Biochemist: How does a binder grip a site where an exposed phenylalanine and methionine lie beside a loop of small residues that offers mostly backbone? The target is a bacterial protein annotated as a putative Se/S carrier protein-like domain-containing protein, and the binder is a nanobody.

The target sequence: MRKKELKAVVAFHTTAEAMKFEKACKREKVKGRLITVPREISAGCGFAWCSDLELKEKLREVCKMENIDSEIYEIYR

The starting nanobody: QVQLVESGGGLVQAGGSLRLSCAASGFTSGIRYMAWFRRAPGKEREFVAAIGRRFGNTYYADSVKGRFTISRDHAKNTVSLQMNSLRPEDTAVYYCAAAEGYRGTGGFLRWLSYWGQGTRVTVSA

Predicted complex (target, then binder):
């Protein structure tokens, strides 16, 4: 199947931030996964977090919790 | 032109070990990371491990820490994944990936990913 859906994607400045974010999401049971950053995104590191769009605000909360200054994009995937 | 070829997959008993290799060709100086991802039946592809090309920093998914070791052969552009203490939940197709950083329009750092075809790992109970 080739249907794409709109997803929330968090981009990071460093790989350490990406790993910290993943750990926090697992701890807080926020559904999602680490991916290679999409071509559409300019980011300081080559990894990003991808969740369903409905979780976008929860992803912002995790960024605040972990003191991660990152942009969140809406990307078809 | 970057090409990635995985090998080393197979069938192994739980508690056993396998070593995966990824042979890379066509690498440019822009390749910053190599990584392993896996896709279990019915699931999305998930991150397993990564290694920085320049300094060799390693990163692991929590589910594999202490059991898997990513390493590189600097001379041969080969990245390996040593998988010990394998469990049935490690059953998946394992993909090698590489990430290239480049400056696109406007001077911003952008990324391009390359993927291998995958190698199957089956861990029997």
């Amino acid at each position: 199947m080739r249907k794409k859906e709109l997803k929330a994607v968090v981009a990071f400045h460093t790989t350490a931030e990406a790993m910290k974010f993943e750990k926090a999401c697992k701890r807080e049971k926020v559904k999602g996964r680490l991916i290679t950053v999409p071509r559409e995104i300019s980011a300081g590191c080559g990894f990003a977090w991808c969740s369903d769009l409905e979780l976008k605000e929860k992803l912002r909360e995790v960024c605040k919790m972990e003191n991660i200054d990152s942009e969140i994009y809406e990307i078809y995937r | 032109q970057v090409q990635l070829v995985e090998s080393g997959g197979g069938l192994v008993q739980a508690g056993g070990s396998l070593r995966l290799s990824c042979a890379a060709s066509g690498f440019t100086s822009g390749i910053r990371y190599m990584a392993w991802f896996r896709r279990a039946p019915g699931k999305e592809r998930e991150f397993v491990a990564a290694i920085g090309r320049r300094f060799g920093n390693t990163y692991y998914a929590d589910s594999v820490k202490g059991r898997f070791t990513i390493s590189r052969d600097h001379a041969k552009n080969t990245v390996s994944l040593q998988m010990n203490s394998l469990r049935p939940e490690d059953t998946a197709v394992y993909y090698c990936a590489a990430a290239e950083g480049y400056r696109g329009t406007g001077g911003f750092l952008r990324w391009l990913s390359y993927w291998g075809q995958g190698t199957r790992v089956t861990v029997s109970a």

Structural biologist: It has to cover the nonpolar side chains while supplying partners for any polar groups it buries. In the starting model, the framework, CDR1 and CDR2 gather around target Phe47 and Met19, while CDR3 follows the target loop from Val37 to Gly46. All structures and binding effects here are computed predictions, not experimental measurements. Numbering is sequential along each chain, with no antibody scheme. Each variant is compared with the template, meaning the best design so far.

Biochemist: What happens with Arg110Ser, in CDR3?

Structural biologist: Arg110 hydrogen-bonds to the backbone of target Glu40 and rests against target Ser42. The variant ranks lower. It has no reliable pose, so its contacts are unknown, but serine may be too short to reach the loop as arginine does.

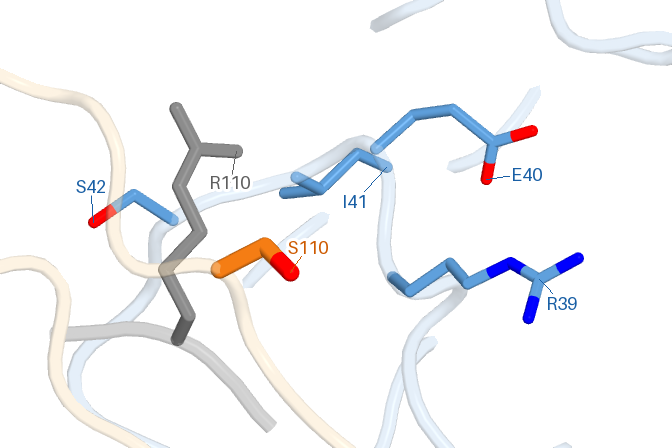
Arg110Ser beside target Arg39, Glu40, Ile41 and Ser42, with the old side chain in gray, the new one in orange and target residues in blue. Here and below, any dashes link polar atoms that lie close in one sampled model; only those that persist from model to model count as bonds in the text.

Biochemist: And Phe108Tyr, in the same binder loop?

Structural biologist: Phe108 only grazes target Ser42. Adding the hydroxyl is predicted to be deleterious. The modelled complex is too uncertain to interpret, and the faint original contact doesn't explain the loss.

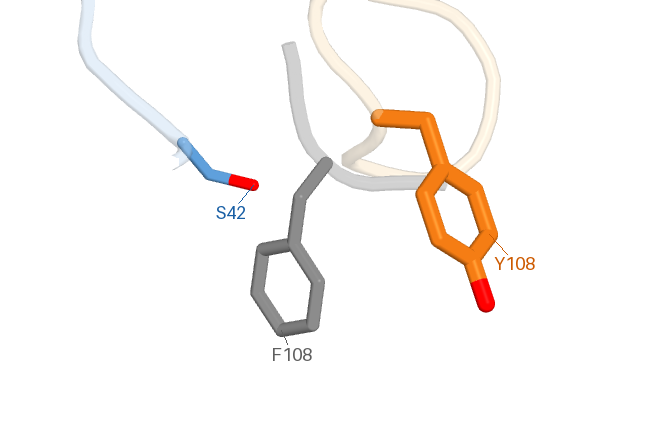
Phe108Tyr beside target Ser42.

Biochemist: What about Trp111Val?

Structural biologist: This CDR3 tryptophan lies against target Val37, Cys45 and Gly46 and hydrogen-bonds to the backbone of target Ala43. Valine underperforms in silico, with no dependable placement on the target. A broad ring can cover backbone left exposed by small residues, which a short, branched side chain probably cannot do.

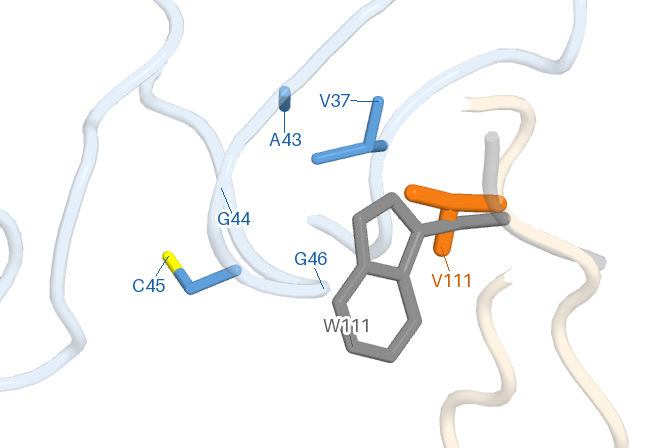
Trp111Val with target Val37 and Ala43 through Gly46.

Biochemist: Over in CDR2, how does Tyr59Leu fare?

Structural biologist: Tyr59 leans on Thr15 and Met19 in a target helix. The edit brings a predicted loss, so the starting design remains the template. Leucine's contacts can't be assigned with confidence, though it may fit this surface less well than a flat ring. Aromatic rings often pair well with methionine.

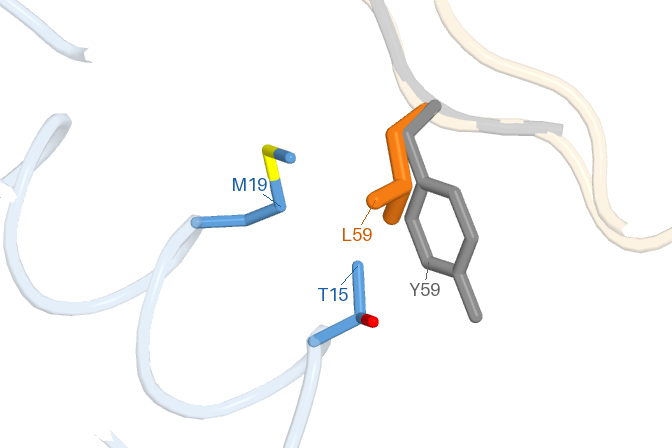
Tyr59Leu near target Thr15 and Met19, with the variant superimposed on the template's pose.

Biochemist: What does Phe108Lys do?

Structural biologist: It replaces the ring that just brushes target Ser42. The result is a large predicted gain, and this variant becomes the template. Lysine makes fuller contact with that serine, with no salt bridge in the model. Its flexible chain and charged tip may suit this polar edge better than either phenylalanine or tyrosine, although one contact hardly accounts for so large an effect.

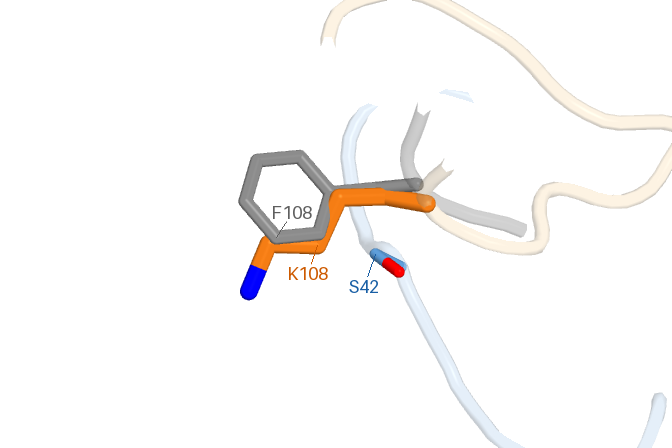
Phe108Lys beside target Ser42.

Biochemist: With Lys108 in place, what comes of Gly52Glu?

Structural biologist: Gly52, in CDR2, has no consistent contact with the target. The variant outperforms the template in silico, so Glu52 is carried forward too. The glutamate just reaches target Thr15. A carboxylate could offer that residue's hydroxyl a partner, and replacing glycine may steady the binder's backbone, but so light a contact leaves the reason open.

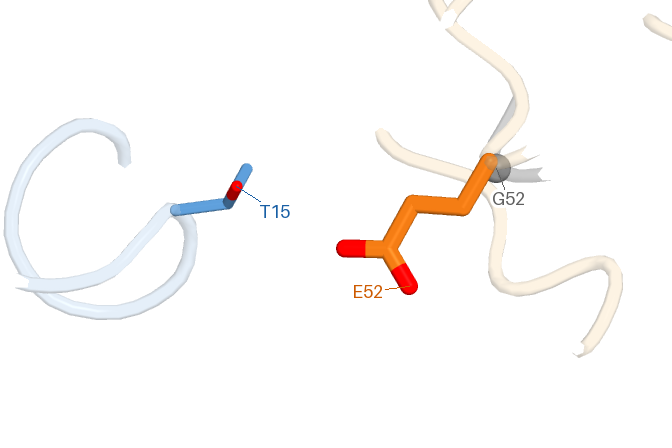
Gly52Glu beside target Thr15.

Biochemist: And Ala99Leu, at the base of CDR3?

Structural biologist: Ala99 makes no lasting contact with the target. Leucine ranks higher and joins Lys108 and Glu52 in the template. It nestles against target Thr36, Gly46 and Phe47, while binder Tyr33 gains a hydrogen bond to the backbone of that glycine. The larger nonpolar side chain probably fills space that alanine leaves empty beside the target's ring.

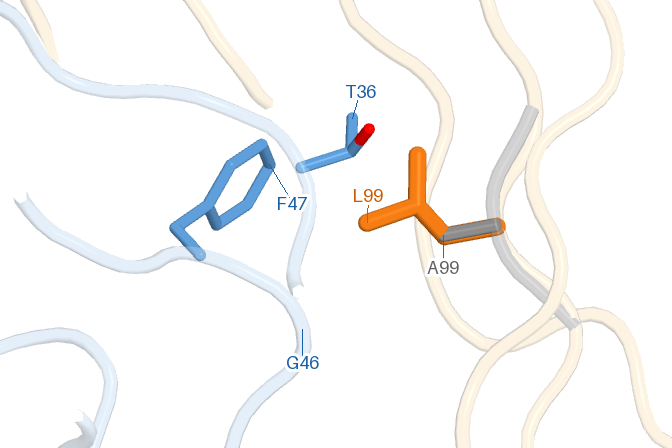
Ala99Leu with target Thr36, Gly46 and Phe47.

Biochemist: How does this template respond to Trp111Tyr?

Structural biologist: Here Trp111 covers target Val37, Cys45 and Gly46, with hydrogen bonds to the target backbone at Ala43 and Cys45. Tyrosine is predicted to be neutral, so tryptophan stays. The new ring covers the same three residues and bonds to the backbone of target Gly44 instead, while binder Leu112 picks up contact with target Arg39. Either aromatic side chain, each carrying a hydrogen-bond donor, seems able to serve this loop.

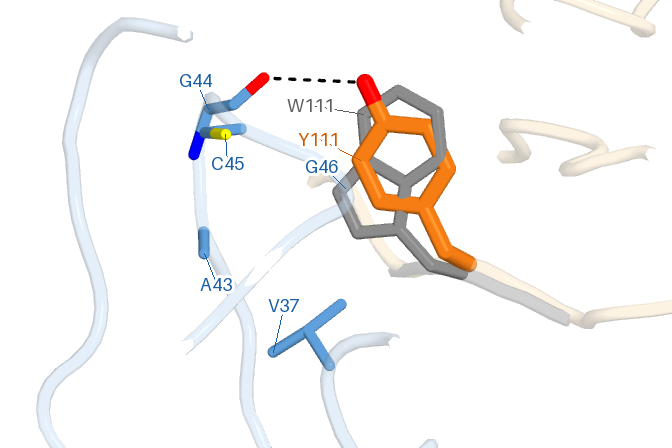
Trp111Tyr with target Val37 and Ala43 through Gly46.

Biochemist: Further along CDR3, what about Ser113Thr?

Structural biologist: Ser113 sits against Thr36 on a target strand and hydrogen-bonds to it. The variant ranks about level with the template and isn't adopted. Threonine preserves both interactions, so its extra methyl group apparently fits without adding anything useful.

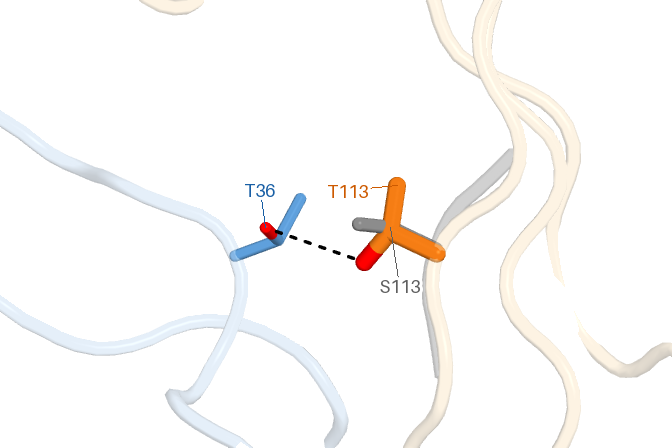
Ser113Thr beside target Thr36.

Biochemist: Arg110Asp reverses a charge. What is the prediction?

Structural biologist: In this template, Arg110 bonds to the target backbone at Arg39 and Glu40 and touches target Ser42. There is no clear predicted gain or loss, and arginine is retained. Aspartate hydrogen-bonds to that serine, while binder Lys108 gains contact with target Ala43 and binder Leu112 with target Arg39. In exchange, binder Tyr33 loses its bond to target Gly46, and binder Leu109 loses its bond to target Ser42 and its contact with target Gly44.

These changes may roughly cancel, which suggests that a positive charge is dispensable here. The predicted loss with serine comes from the starting design, so the two replacements aren't directly comparable.

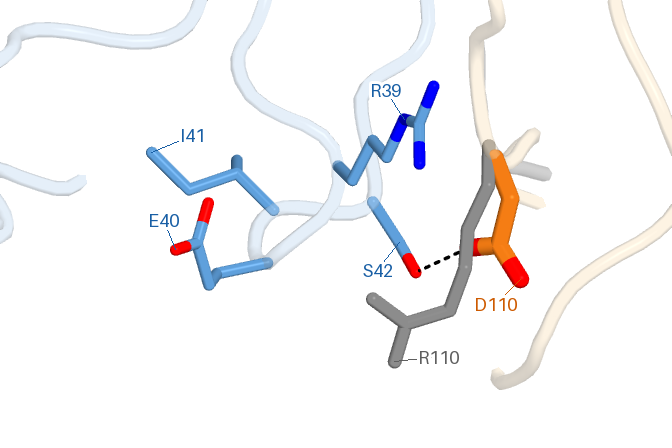
Arg110Asp with target Arg39 through Ser42.

Biochemist: In CDR1, what is the effect of Tyr33Asn?

Structural biologist: Tyr33 contacts target Thr15, Gly46 and Phe47, hydrogen-bonding to the threonine and to the glycine's backbone. The edit is predicted to be neutral, leaving the template as it is. Asparagine only skims target Thr15 and Phe47, so the contacts don't explain the tolerance. A residue can look well connected in a model and still be replaceable.

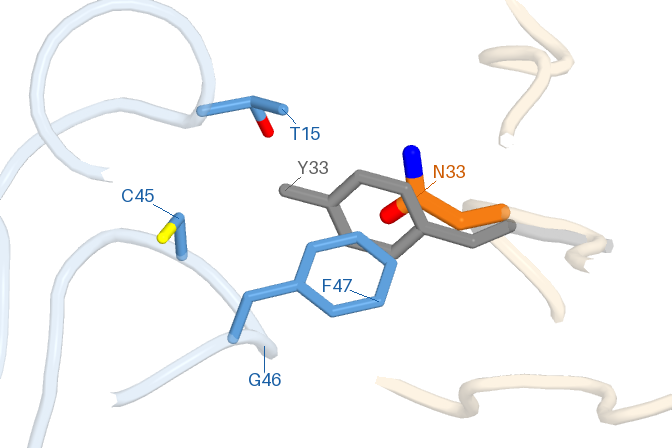
Tyr33Asn with target Thr15, Cys45, Gly46 and Phe47.

Biochemist: Back in CDR3, how about Leu109Phe?

Structural biologist: Leu109 touches target Gly44, and its backbone hydrogen-bonds to target Ser42 and to the backbone of target Ala43. The variant ranks about the same, so leucine remains. Phenylalanine gives up the glycine contact but keeps both bonds, and binder Leu112 meets target Arg39. This position probably contributes mainly through its backbone.

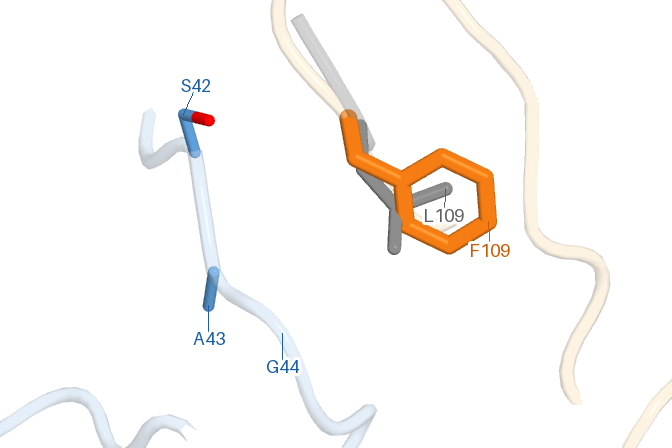
Leu109Phe with target Ser42, Ala43 and Gly44.

Biochemist: And Leu109Lys?

Structural biologist: The leucine starts with those same backbone bonds and its contact with target Gly44. Lysine performs much like the template in silico and isn't carried forward. Its backbone bonds persist, although the glycine contact goes, as does the bond from binder Tyr33 to target Gly46. With aliphatic, aromatic and charged residues ranking alike, the side chain appears to matter little.

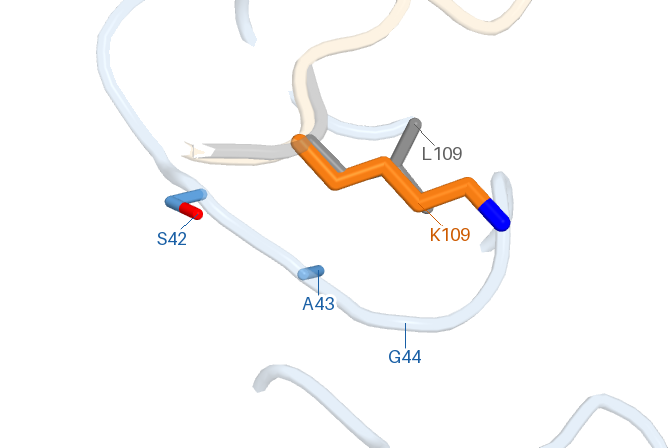
Leu109Lys with target Ser42, Ala43 and Gly44.

Biochemist: Where does Ser113Asp rank?

Structural biologist: Serine's partner is target Thr36, through both close contact and a hydrogen bond. Aspartate ranks alongside it, and the template is unchanged. Both interactions survive, and binder Leu112 gains contact with target Arg39. A threonine hydroxyl can donate a hydrogen bond to a carboxylate, which plausibly lets this compact charged residue stand in.

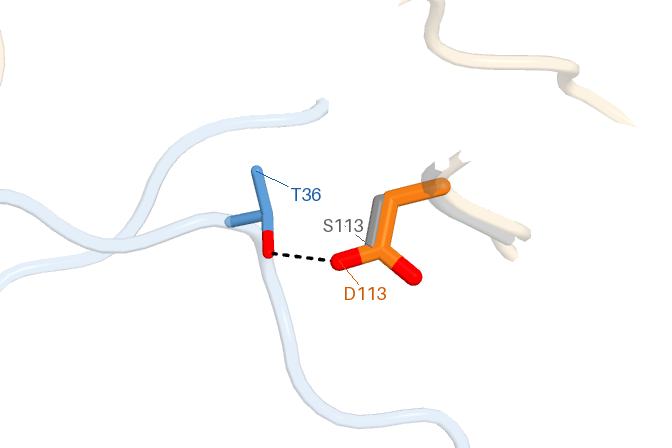
Ser113Asp beside target Thr36.

Biochemist: What about Ser113Phe?

Structural biologist: Again the edit replaces the serine bonded to target Thr36. It produces a large predicted loss and is set aside. Phenylalanine lies against target Thr36 and Gly46 but cannot supply the hydrogen bond. Binder Leu99 also loses contact with that threonine, and binder Tyr33 loses its bond to that glycine. The ring probably crowds its neighbours as well as removing a polar partner, and this variant can't separate the two effects.

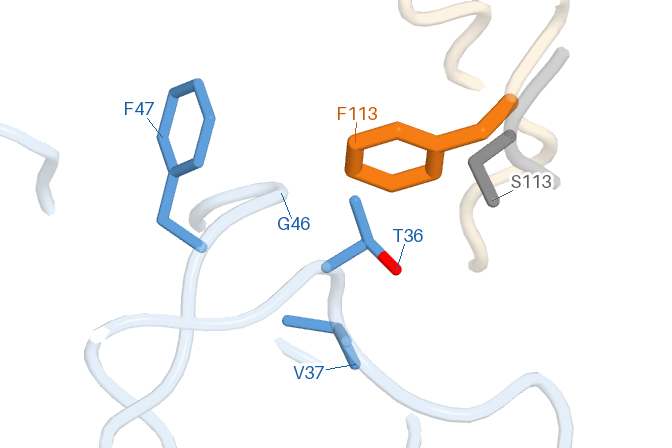
Ser113Phe with target Thr36, Val37, Gly46 and Phe47.

Biochemist: How does Trp111Val behave on the current template?

Structural biologist: The tryptophan spans target Val37, Cys45 and Gly46 and bonds to the loop's backbone. Valine ranks far lower, so Trp111 stays. The smaller residue still reaches target Val37 and Gly46, but the cysteine contact and the hydrogen bonds disappear, along with the bond from binder Tyr33 to target Gly46. Since valine underperforms on both templates and tyrosine is tolerated on this one, the loop seems to favor a broad ring that can also hydrogen-bond.

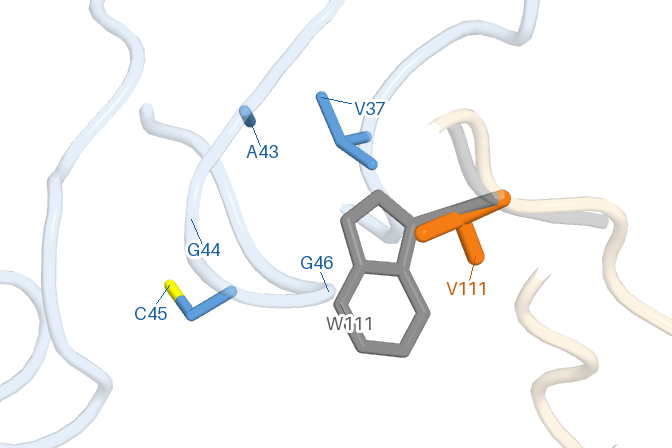
Trp111Val beside target Val37, Ala43, Gly44, Cys45 and Gly46.

Biochemist: And Tyr59Phe, in CDR2?

Structural biologist: Tyr59 rests on target Thr15 and Met19. Removing its hydroxyl is predicted to be neutral, and the template keeps tyrosine. Phenylalanine holds both contacts. Taken with leucine's lower rank on the starting design, this suggests that the ring is the useful part.

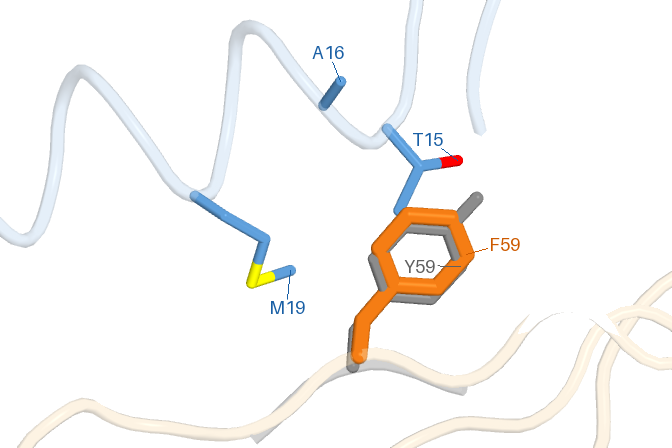
Tyr59Phe with target Thr15, Ala16 and Met19.

Biochemist: Which design is best overall?

Structural biologist: The Gly52Glu/Ala99Leu/Phe108Lys variant, which ranks far higher than the start and has a confidently predicted interface. In its model, binder Glu52 makes a hydrogen bond to target Thr15.

Its sequence: QVQLVESGGGLVQAGGSLRLSCAASGFTSGIRYMAWFRRAPGKEREFVAAIERRFGNTYYADSVKGRFTISRDHAKNTVSLQMNSLRPEDTAVYYCAALEGYRGTGGKLRWLSYWGQGTRVTVSA

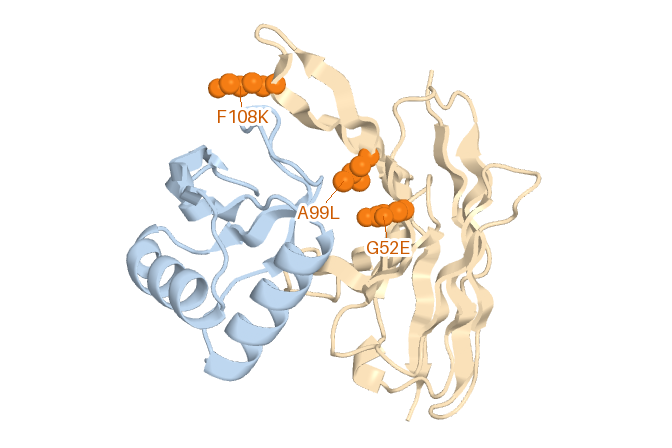
The final complex, with the target in pale blue, the binder in pale orange and the side chains that differ from the start as orange spheres.

Biochemist: So what does this target want from a binder?

Structural biologist: The predictions favor nonpolar cover around target Phe47, with leucine preferred to alanine at binder position 99. The binder's own framework Phe37 and Phe47 share that patch, and its Glu44 forms a salt bridge with target Arg33, though no variant tests those three. Against the target helix, the favored binder residues are an aromatic at 59 and glutamate at 52.

Along the target's loop and adjoining strand, the models favor a hydrogen-bonding aromatic at binder position 111, a compact polar residue at 113 and lysine at 108. Position 109 accepts varied side chains while its backbone bonds persist. On the improved template, 110 accepts arginine or aspartate, and 33 tyrosine or asparagine.

The predictions argue against phenylalanine or tyrosine at 108 and, at least in the starting design, serine at 110 or leucine at 59. Above all, they disfavor shrinking the ring at 111 to valine or putting a bulky nonpolar ring at 113.